# Mutating a nanobody against an HTH GntR-type domain-containing protein

Target sequence, which may be one domain of the protein: MNQTRYAVVAKDLMEGISSGRYPVGTLLPTEFELCELYEVSRHTVRAAITQLQNQGLVSRRKRVGTRVEASSPQGGYSQSLASVSDLVHLAETQIRSIQHVHHFVADIAQARRLGLEPGEHYFCVSSIRVDQQNARAPLCWTDVYAQDIYAEVIELAEQHPDELIAALIEQHFARTIDVVDQQVRAVLLTPDIAKSLNAEPGSPGLNIIRQYRDEDGALMVVSETTHPEDRFTLVTQMKRERTSA

Starting nanobody (VHH) sequence: EVQLVESGGGLVQAGGSLRLFCAASGFDIQFFTMAWLRQAPGKRREWVADINLFDNTNYADSVKDRFTISRDNAKNTVSLQMNSLKPEDTAIYFCARLIRIHYYGNSTPDPYAYYWGQGTQVTVSS

Predicted structure:
């Protein structure tokens, strides 16, 4: 009986989201408030929220609450990524499974594509990211590039698979991420990436390059992430600028 | 904290079998590539077998068709079934969470692990 109750709660919350009672970018009522509203157990509320999260409608944010991410169900994992804090919180919901680490000298093509300095020494951590709820369908493939002077972070990244590598560099080397430049492209999955993600070769995906910069604009880290199109939705909110009246 | 604890080693006669077990704690093995490595007296540690998150397996040529790696995600354990054992299989066997590293100037990736256990001794007598 509790399982049918969570489905009723989930349906009513979905209708609230689609109708605008819970607008995109706002928080749902707390779990306690939802328990009171629907007269159900905390377990039932958590199950309902999990169903909404699996459909890409909401995300759980530590110490903040449950945020509405979309007005209609989405394929795959979905989150609004409008700030550096959002990227940190996203990483905390995932597990990084490092596949390869390689050290290299950046060539002109890599420098141009990724914003690296030609001739400088870098490492690349190549990994699969997995949602703790669905290991059979990995979320994405990520290549993280940083200068070899930060190579101590590789062991930290393996020790802390739920922490963003850029954040580990920030913490361990006392650096500050100020700006992230983000570029998004449509791609076709290469055979190697598709095999690594248990996805169809040649199917569509999203390629996202993020360049993390400090307060002086100096490049700290570059990530290049490839998502199968049905496993990730990038959501952004644009607000009209307002003048204080 | 991450821990890997091996068991099941022992003394066995050539041609015999052993099954090694690795109990993992502090992480969920289903998200990683798990491996068995071994180190014979006076030799370097060598890779034996691995199993990735999709249960695809790979084996060193010296153990192919005799050893079988498997895992039980529900119990968070990795196993190595070793059949037709030879004296050359005598070694300490380690369970590990595996990655591969390509160092500048070396095109061949090396198997590497930040986490491995204390190992279990396998001795195969003539």
């Amino acid at each position: 009986m509790n399982q049918t109750r969570y489905a009723v709660v989930a349906k009513d919350l979905m209708e609230g989201i689609s109708s605008g009672r819970y607008p995109v970018g706002t928080l749902l009522p707390t779990e306690f408030e939802l328990c009171e509203l629907y007269e159900v157990s905390r377990h039932t509320v958590r199950a309902a929220i999990t169903q909404l999260q699996n459909q890409g409608l909401v995300s759980r944010r530590k110490r903040v609450g449950t945020r509405v991410e979309a007005s209609s169900p989405q394929g795959g994992y979905s989150q609004s990524l409008a700030s550096v804090s959002d990227l940190v919180h996203l990483a905390e919901t995932q597990i990084r499974s490092i596949q390869h680490v390689h050290h290299f000298v950046a060539d002109i093509a890599q420098a141009r594509r990724l914003g690296l300095e030609p001739g400088e020494h870098y490492f690349c951590v190549s990994s699969i990211r997995v949602d703790q709820q669905n290991a059979r369908a990995p979320l994405c493939w990520t290549d993280v590039y940083a200068q070899d002077i930060y190579a101590e972070v590789i062991e930290l990244a393996e020790q802390h698979p739920d922490e963003l590598i850029a954040a580990l560099i920030e913490q361990h080397f006392a650096r500050t991420i100020d700006v992230v430049d983000q570029q998004v492209r449509a791609v076709l999955l290469t055979p190697d990436i598709a095999k690594s993600l248990n996805a169809e070769p040649g199917s569509p995906g999203l390629n996202i390059i993020r360049q993390y910069r400090d307060e002086d604009g100096a490049l700290m880290v570059v990530s290049e992430t490839t998502h199968p199109e049905d496993r990730f939705t990038l959501v952004t909110q644009m607000k009209r600028e307002r003048t204080s009246a | 904290e991450v821990q890997l604890v091996e068991s099941g080693g022992g003394l066995v006669q050539a041609g015999g079998s052993l099954r090694l077990f690795c109990a993992a704690s502090g992480f969920d093995i289903q998200f990683f590539t798990m491996a068995w490595l071994r180190q014979a007296p006076g030799k370097r540690r060598e890779w034996v077998a691995d199993i990735n998150l999709f249960d695809n397996t790979n084996y060193a040529d010296s153990v192919k068709d005799r050893f079988t790696i498997s895992r039980d995600n529900a119990k968070n354990t990795v196993s190595l079934q070793m059949n037709s054992l030879k004296p050359e299989d005598t070694a300490i066997y380690f369970c590990a969470r595996l990655i591969r590293i390509h160092y500048y100037g070396n095109s061949t990736p090396d198997p590497y692990a930040y986490y491995w256990g204390q190992g279990t001794q396998v001795t195969v007598s003539s």

Numbering runs sequentially along each chain, without an antibody scheme. All structures and outcomes here are computed predictions, not laboratory measurements.

The site centres on the target's strand residues from Ile95 to Val105. The binder's CDR3 pairs with this stretch through backbone hydrogen bonds and also reaches a target helix bearing Ile154, Glu155, Glu158 and Gln159. CDR1 lays aromatic rings against target Ile95, Val130 and Pro161, while CDR2 meets the target around Pro138 and Asn198. Each design is made from the best design so far and compared with it.

## T33N

What is the expected binding outcome of T33N in CDR1? Probably improved binding.

Binder Thr33 only grazes target Gln99, whereas Asn33 forms a hydrogen bond with it. Asparagine carries its polar group farther from the backbone, which plausibly brings the two amides within reach of each other. The mutation is carried forward.

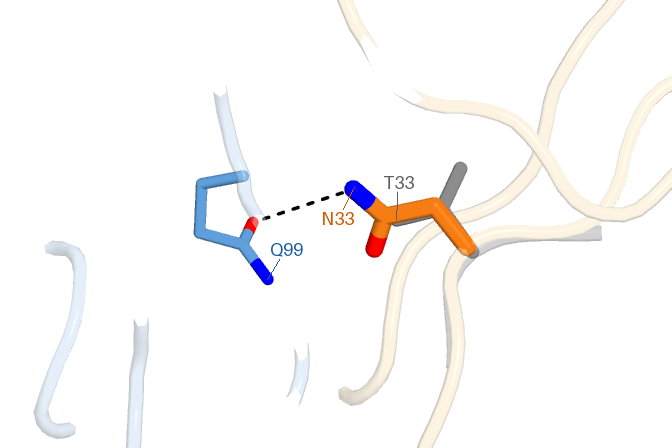
T33N beside target Gln99, with the old side chain in gray, the new one in orange and the target in blue. The close-ups each come from a single predicted structure, whose polar contacts are dashed; only those that persist from model to model count as bonds in the text.

## Y114R

Does Y114R in CDR3 improve, impair or maintain binding? It is predicted to impair binding severely.

Binder Tyr114 lies against Ile154, Glu155 and Glu158 on the target helix. Arg114 makes a salt bridge with Glu155 and touches Gln159, but leaves Ile154 and Glu158. Elsewhere, binder Ile101 gains contact with target Val101, and binder Tyr104 loses a backbone hydrogen bond to target His103. Complementary charge apparently cannot make up for the disturbed fit, so Tyr114 stays.

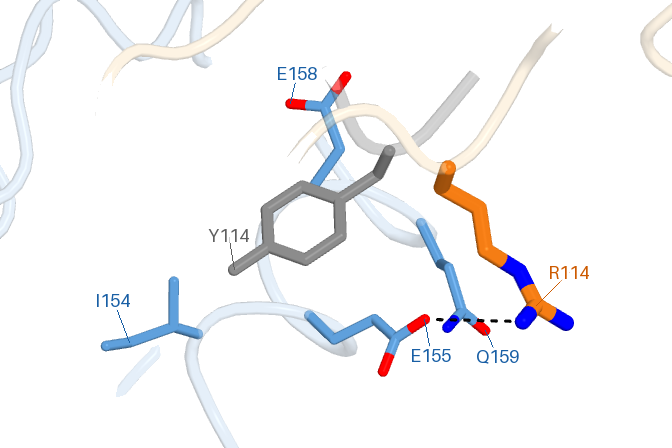
Y114R with target Ile154, Glu155, Glu158 and Gln159.

## F54L

How does F54L in CDR2 look for binding? Promising: predicted binding improves.

Binder Phe54 rests against target Pro138, Ser196 and Asn198, and Leu54 keeps only Pro138 and Asn198. The contacts alone do not explain the gain, though a smaller hydrophobic side chain may fit this surface more comfortably. F54L joins T33N in the best design so far.

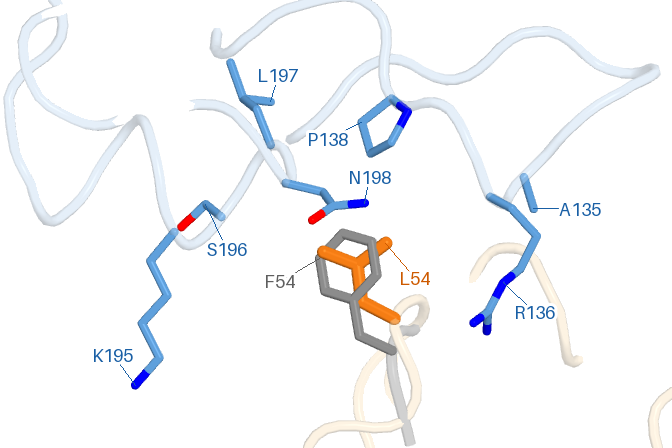
F54L with nearby target residues, including Pro138, Ser196 and Asn198.

## Y115K

What verdict would you give Y115K in CDR3? Unfavourable; modelled binding goes down.

Binder Tyr115 leans on target Gln159, while Lys115 finds no lasting partner. Other contacts shift too. Binder Phe32 and Tyr114 leave target Ile95 and Ile154, respectively, and binder Arg100 loses its backbone bond to target Gln99. New contacts from binder Ile99, Ile101 and Tyr114 do not appear to compensate. A flexible lysine probably lacks the support that a ring gives against the helix, and Tyr115 is kept.

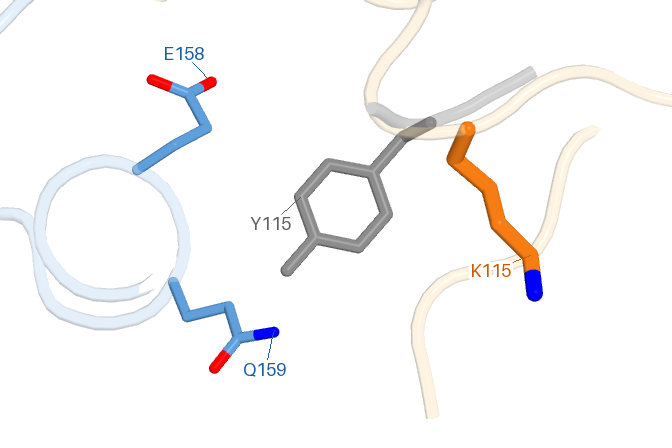
Y115K with target Glu158 and Gln159.

## H102T

True or false: H102T in CDR3 would cost the binder some of its binding? False; it is predicted to gain binding.

Like the histidine it replaces, binder Thr102 makes backbone hydrogen bonds with target Val101 and His103 and touches the target's own His102. It also adds a hydrogen bond to target His100. That bond is a likely source of the gain, with a short hydroxyl side chain reinforcing the paired strands. H102T is carried forward with T33N/F54L.

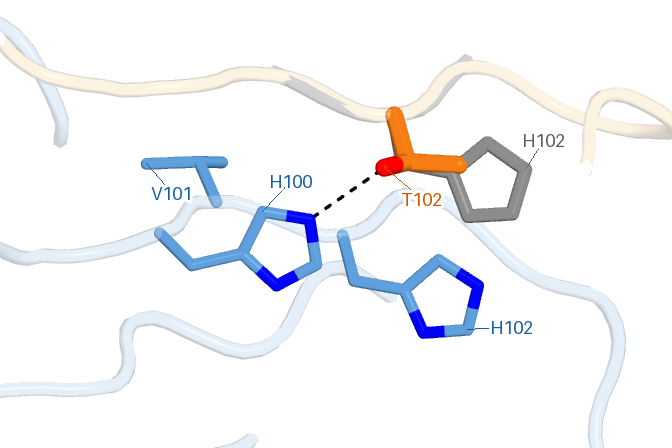
H102T with target His100, Val101 and His102.

## L98W

What should we expect of L98W in CDR3? Probably diminished binding, according to the prediction.

Binder Leu98 brushes target Ile98, but Trp98 makes no consistent target contact. Binder Leu53 now meets target Ser97 and Val130, and binder Ile99 meets target Val101. Meanwhile, binder Leu54 leaves target Asn198, and the backbone bond from binder Arg100 to target Gln99 disappears. The bulky indole seems to displace its surroundings without adding a contact of its own. Leu98 remains.

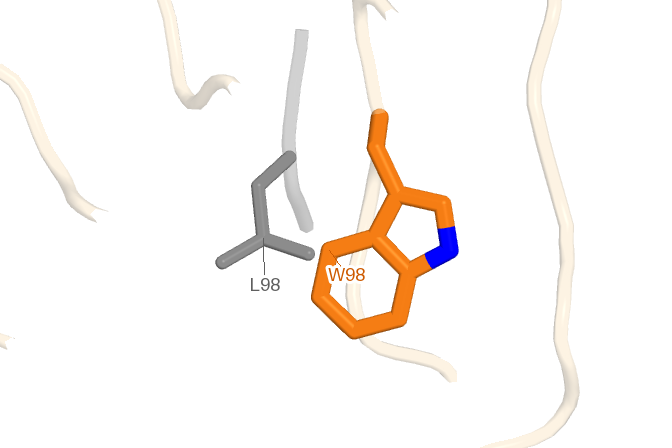
Close-up of L98W, with no target residue near enough to draw.

## Y114Q

Would you estimate that Y114Q improves, impairs or maintains binding? It likely impairs it, as modelled.

Binder Gln114 touches target Glu155 and Gln159, giving up the tyrosine's contacts with Ile154 and Glu158. Arginine makes the same exchange, which suggests that flexible polar side chains settle poorly on this face of the helix. The mutation is dropped.

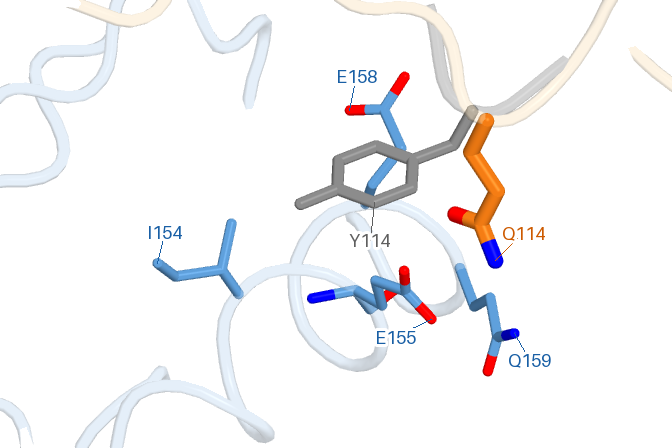
Y114Q with target Ile154, Glu155, Glu158 and Gln159.

## I101V

How does I101V in CDR3 look for binding? Unremarkable, with predicted binding about the same.

Either side chain only skims target His100, Val101 and His103, so the methyl group removed probably contributes little. Binder Arg71 also comes near the like-charged target Arg136, without an evident net penalty. The best design so far keeps Ile101.

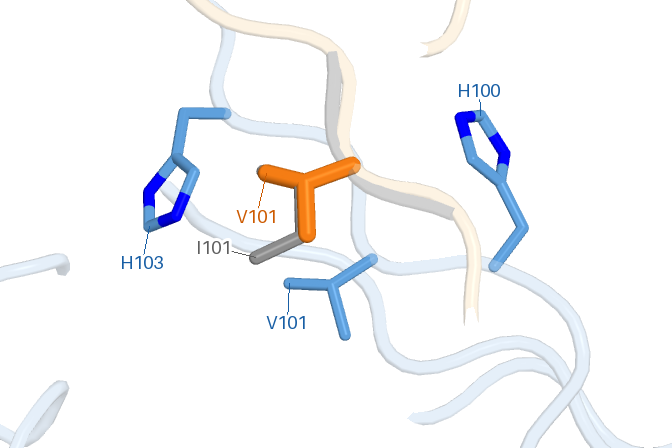
I101V with target His100, Val101 and His103.

## R100W

What is your verdict on R100W in CDR3? Neutral; computed binding is essentially flat.

Binder Trp100 preserves the arginine's backbone hydrogen bonds with target Gln99 and Val101 and adds contact with target His100. Binder Arg71 again approaches target Arg136. Tolerance of such a different side chain suggests that this position works mainly through its backbone. The mutation is not adopted.

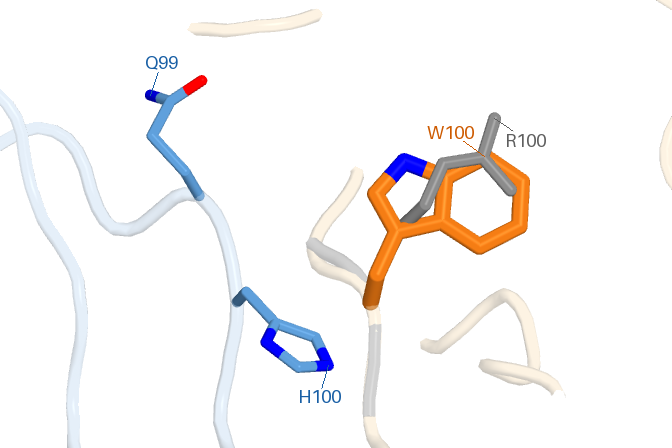
R100W with target Gln99 and His100.

## R100Q

True or false: R100Q would weaken the binder's hold on the target? False; binding is expected to be retained.

Binder Gln100 also keeps the backbone bonds to target Gln99 and Val101 and settles against target His100. Charged, aromatic and neutral polar side chains thus fare alike, strengthening the inference that strand pairing is what matters here. Arg100 stays.

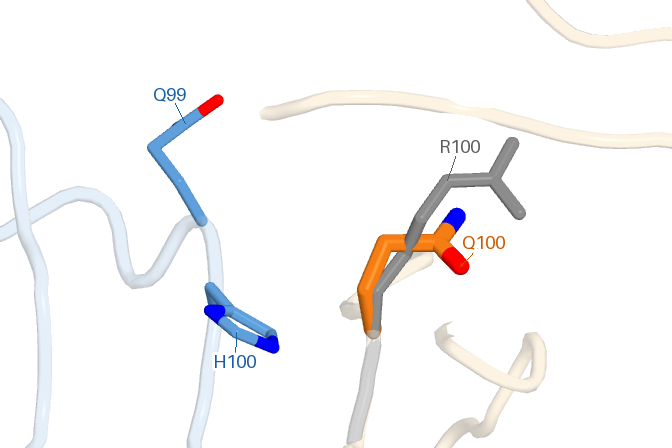
R100Q with target Gln99 and His100.

## F32M

What is the expected binding outcome of F32M in CDR1? Probably weaker binding.

Binder Phe32 nestles against target Ile95, Ser97 and Pro161, whereas Met32 makes only glancing contact with target Ser97 and Glu158. Methionine is hydrophobic too, so the difference likely lies in shape: a broad, rigid ring can span Ile95 and Pro161 where a slender chain does not. Phe32 is retained.

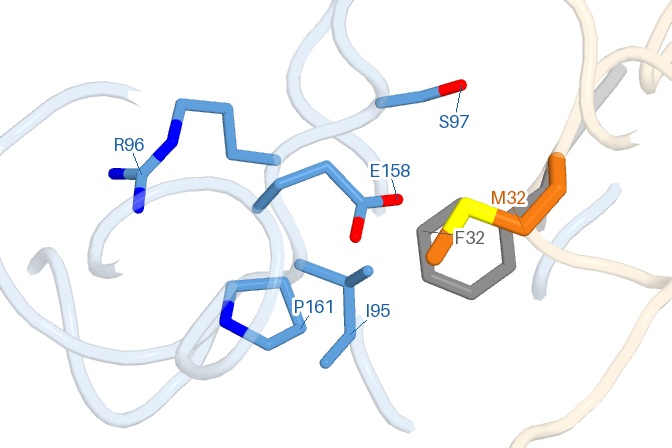
F32M with target Ile95, Arg96, Ser97, Glu158 and Pro161.

## Y114V

Is Y114V likely to improve, impair or maintain binding? It is predicted to maintain it.

Binder Val114 loses target Ile154 but keeps Glu155 and Glu158 and adds Gln159. Binder Ile99 also gains contact with target His100 and Glu158, as does binder Ile101 with target Val101. Losing Ile154 therefore seems tolerable. Unlike arginine and glutamine, valine is nonpolar and stays against Glu158, which may be why it fares better than they do. With no gain over tyrosine, it is set aside.

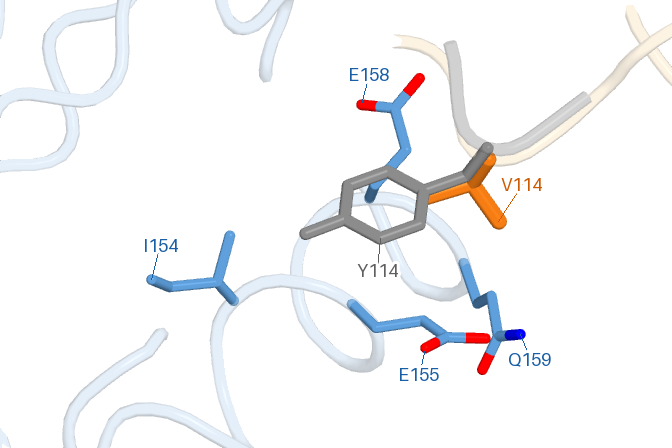
Y114V with target Ile154, Glu155, Glu158 and Gln159.

## Y115F

How does binding look with Y115F? Much as before, in the prediction.

In the best design so far, binder Tyr115 lies against target Glu158 and Gln159, and Phe115 does the same. Taken with the lysine result, this suggests that the ring does the work and the hydroxyl is dispensable. Tyr115 remains in place.

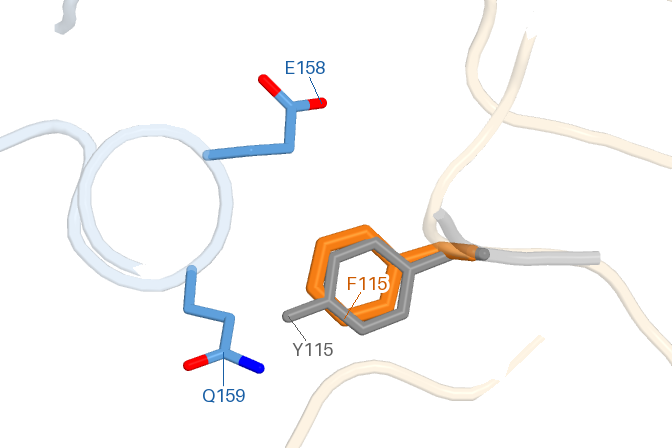
Y115F with target Glu158 and Gln159.

## Y114I

What verdict would you give Y114I? Neutral; modelled binding holds about level.

Binder Ile114 behaves like valine, trading target Ile154 for Gln159 while staying against Glu155 and Glu158. Binder Tyr112 also gains a hydrogen bond to target Glu155. Glutamate has a hydrocarbon stem beneath its charge, which may explain why this acidic patch accepts nonpolar partners. Tyr114 is again kept.

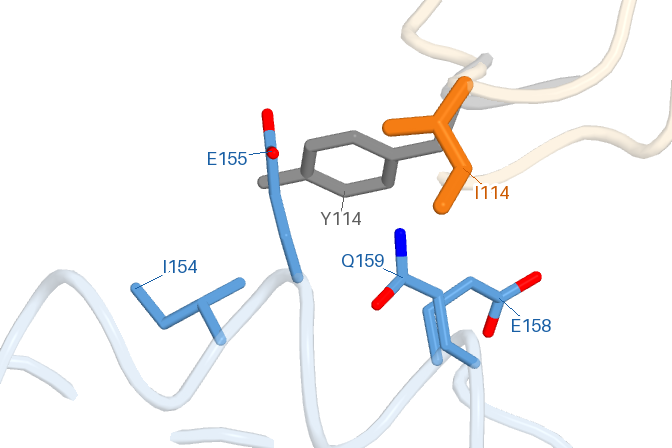
Y114I with target Ile154, Glu155, Glu158 and Gln159.

## T102S

True or false: T102S would cost some binding? False; predicted binding is retained.

Binder Ser102 keeps the hydrogen bond to target His100 and the backbone pairing with target Val101 and His103. It hydrogen-bonds to target His102 where threonine rests against it, and binder Pro109 gains contact with target His100. The shared hydroxyl appears to matter more than threonine's methyl group. Thr102 stays.

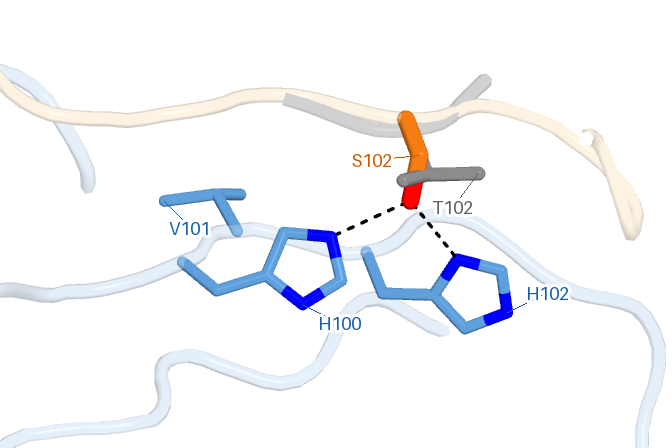
T102S with target His100, Val101 and His102.

## Y103K

What binding outcome is expected for Y103K in CDR3? Probably little change.

Binder Tyr103 sits against target His103, which Lys103 scarcely reaches. This ring contact seems to add little, in contrast to binder position 115, where the same substitution is predicted to hurt. The mutation is not carried forward.

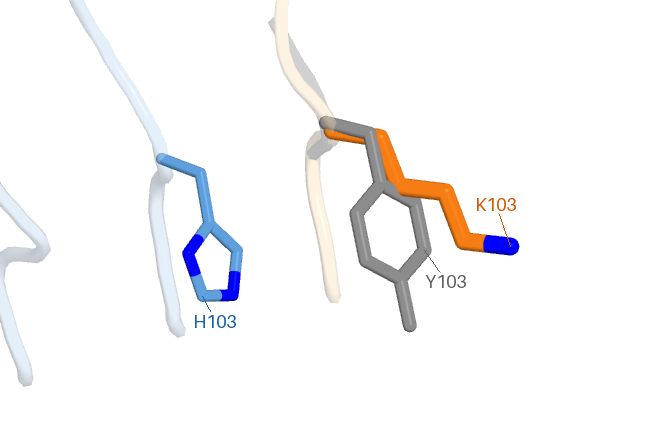
Y103K with target His103.

## N33Y

Does N33Y improve, impair or maintain binding? It is expected to impair binding greatly.

Binder Tyr33 presses against target Gln99 but loses the hydrogen bond that Asn33 makes with it. Both threonine and tyrosine lack that bond, and both fare worse than asparagine. The large ring may also be hard to accommodate, although the contacts do not establish this. Binder Arg71 nears target Arg136, but that also happens in neutral designs and is unlikely to explain the drop. Asn33 is kept.

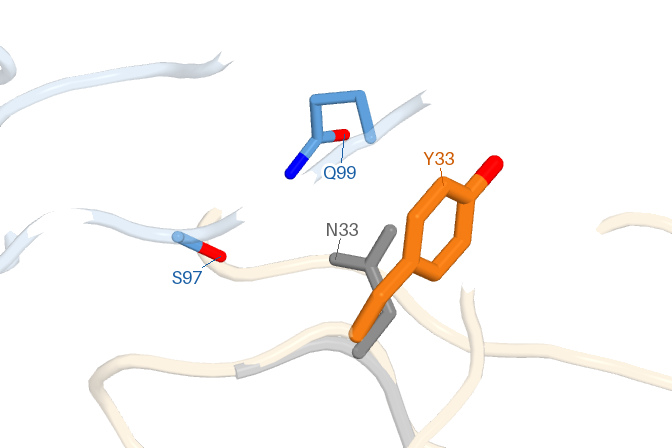
N33Y with target Ser97 and Gln99.

## T33N/F54L/H102T

The best design overall carries T33N/F54L/H102T, one mutation in each CDR. Its predicted binding is far better than that of the starting nanobody, and its interface is modelled with confidence.

Final sequence: EVQLVESGGGLVQAGGSLRLFCAASGFDIQFFNMAWLRQAPGKRREWVADINLLDNTNYADSVKDRFTISRDNAKNTVSLQMNSLKPEDTAIYFCARLIRITYYGNSTPDPYAYYWGQGTQVTVSS

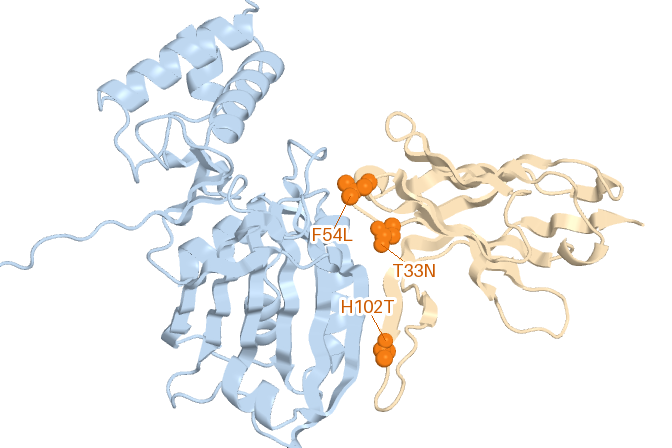
The whole final complex, with the target in pale blue, the binder in pale orange and the T33N/F54L/H102T side chains as orange spheres.

## What this target wants from a binder

The predictions favour a CDR3 that pairs its backbone, at binder positions 100 and 102, with target Gln99, Val101 and His103. Compact polar side chains appear to reinforce this pairing: asparagine at binder position 33 for target Gln99, and threonine or serine at binder position 102 for target His100. Binder positions 100, 101 and 103 tolerate the substitutions tried.

Around that core, the predictions favour well-fitted nonpolar surfaces. On the binder, these are phenylalanine at 32, leucine over phenylalanine at 54, an aromatic ring at 115, and tyrosine, valine or isoleucine at 114, lying against target Glu158. Binder Phe31 and Tyr104 also make broad contact, and binder Arg97 forms a salt bridge with target Glu158, but no mutation tests their importance.

The predictions argue against bulky rings at binder positions 33 and 98, methionine at 32, arginine or glutamine at 114, and lysine at 115. Although the target helix is acidic, adding positive charge at 114 or 115 is predicted to serve the binder less well than keeping a close nonpolar fit.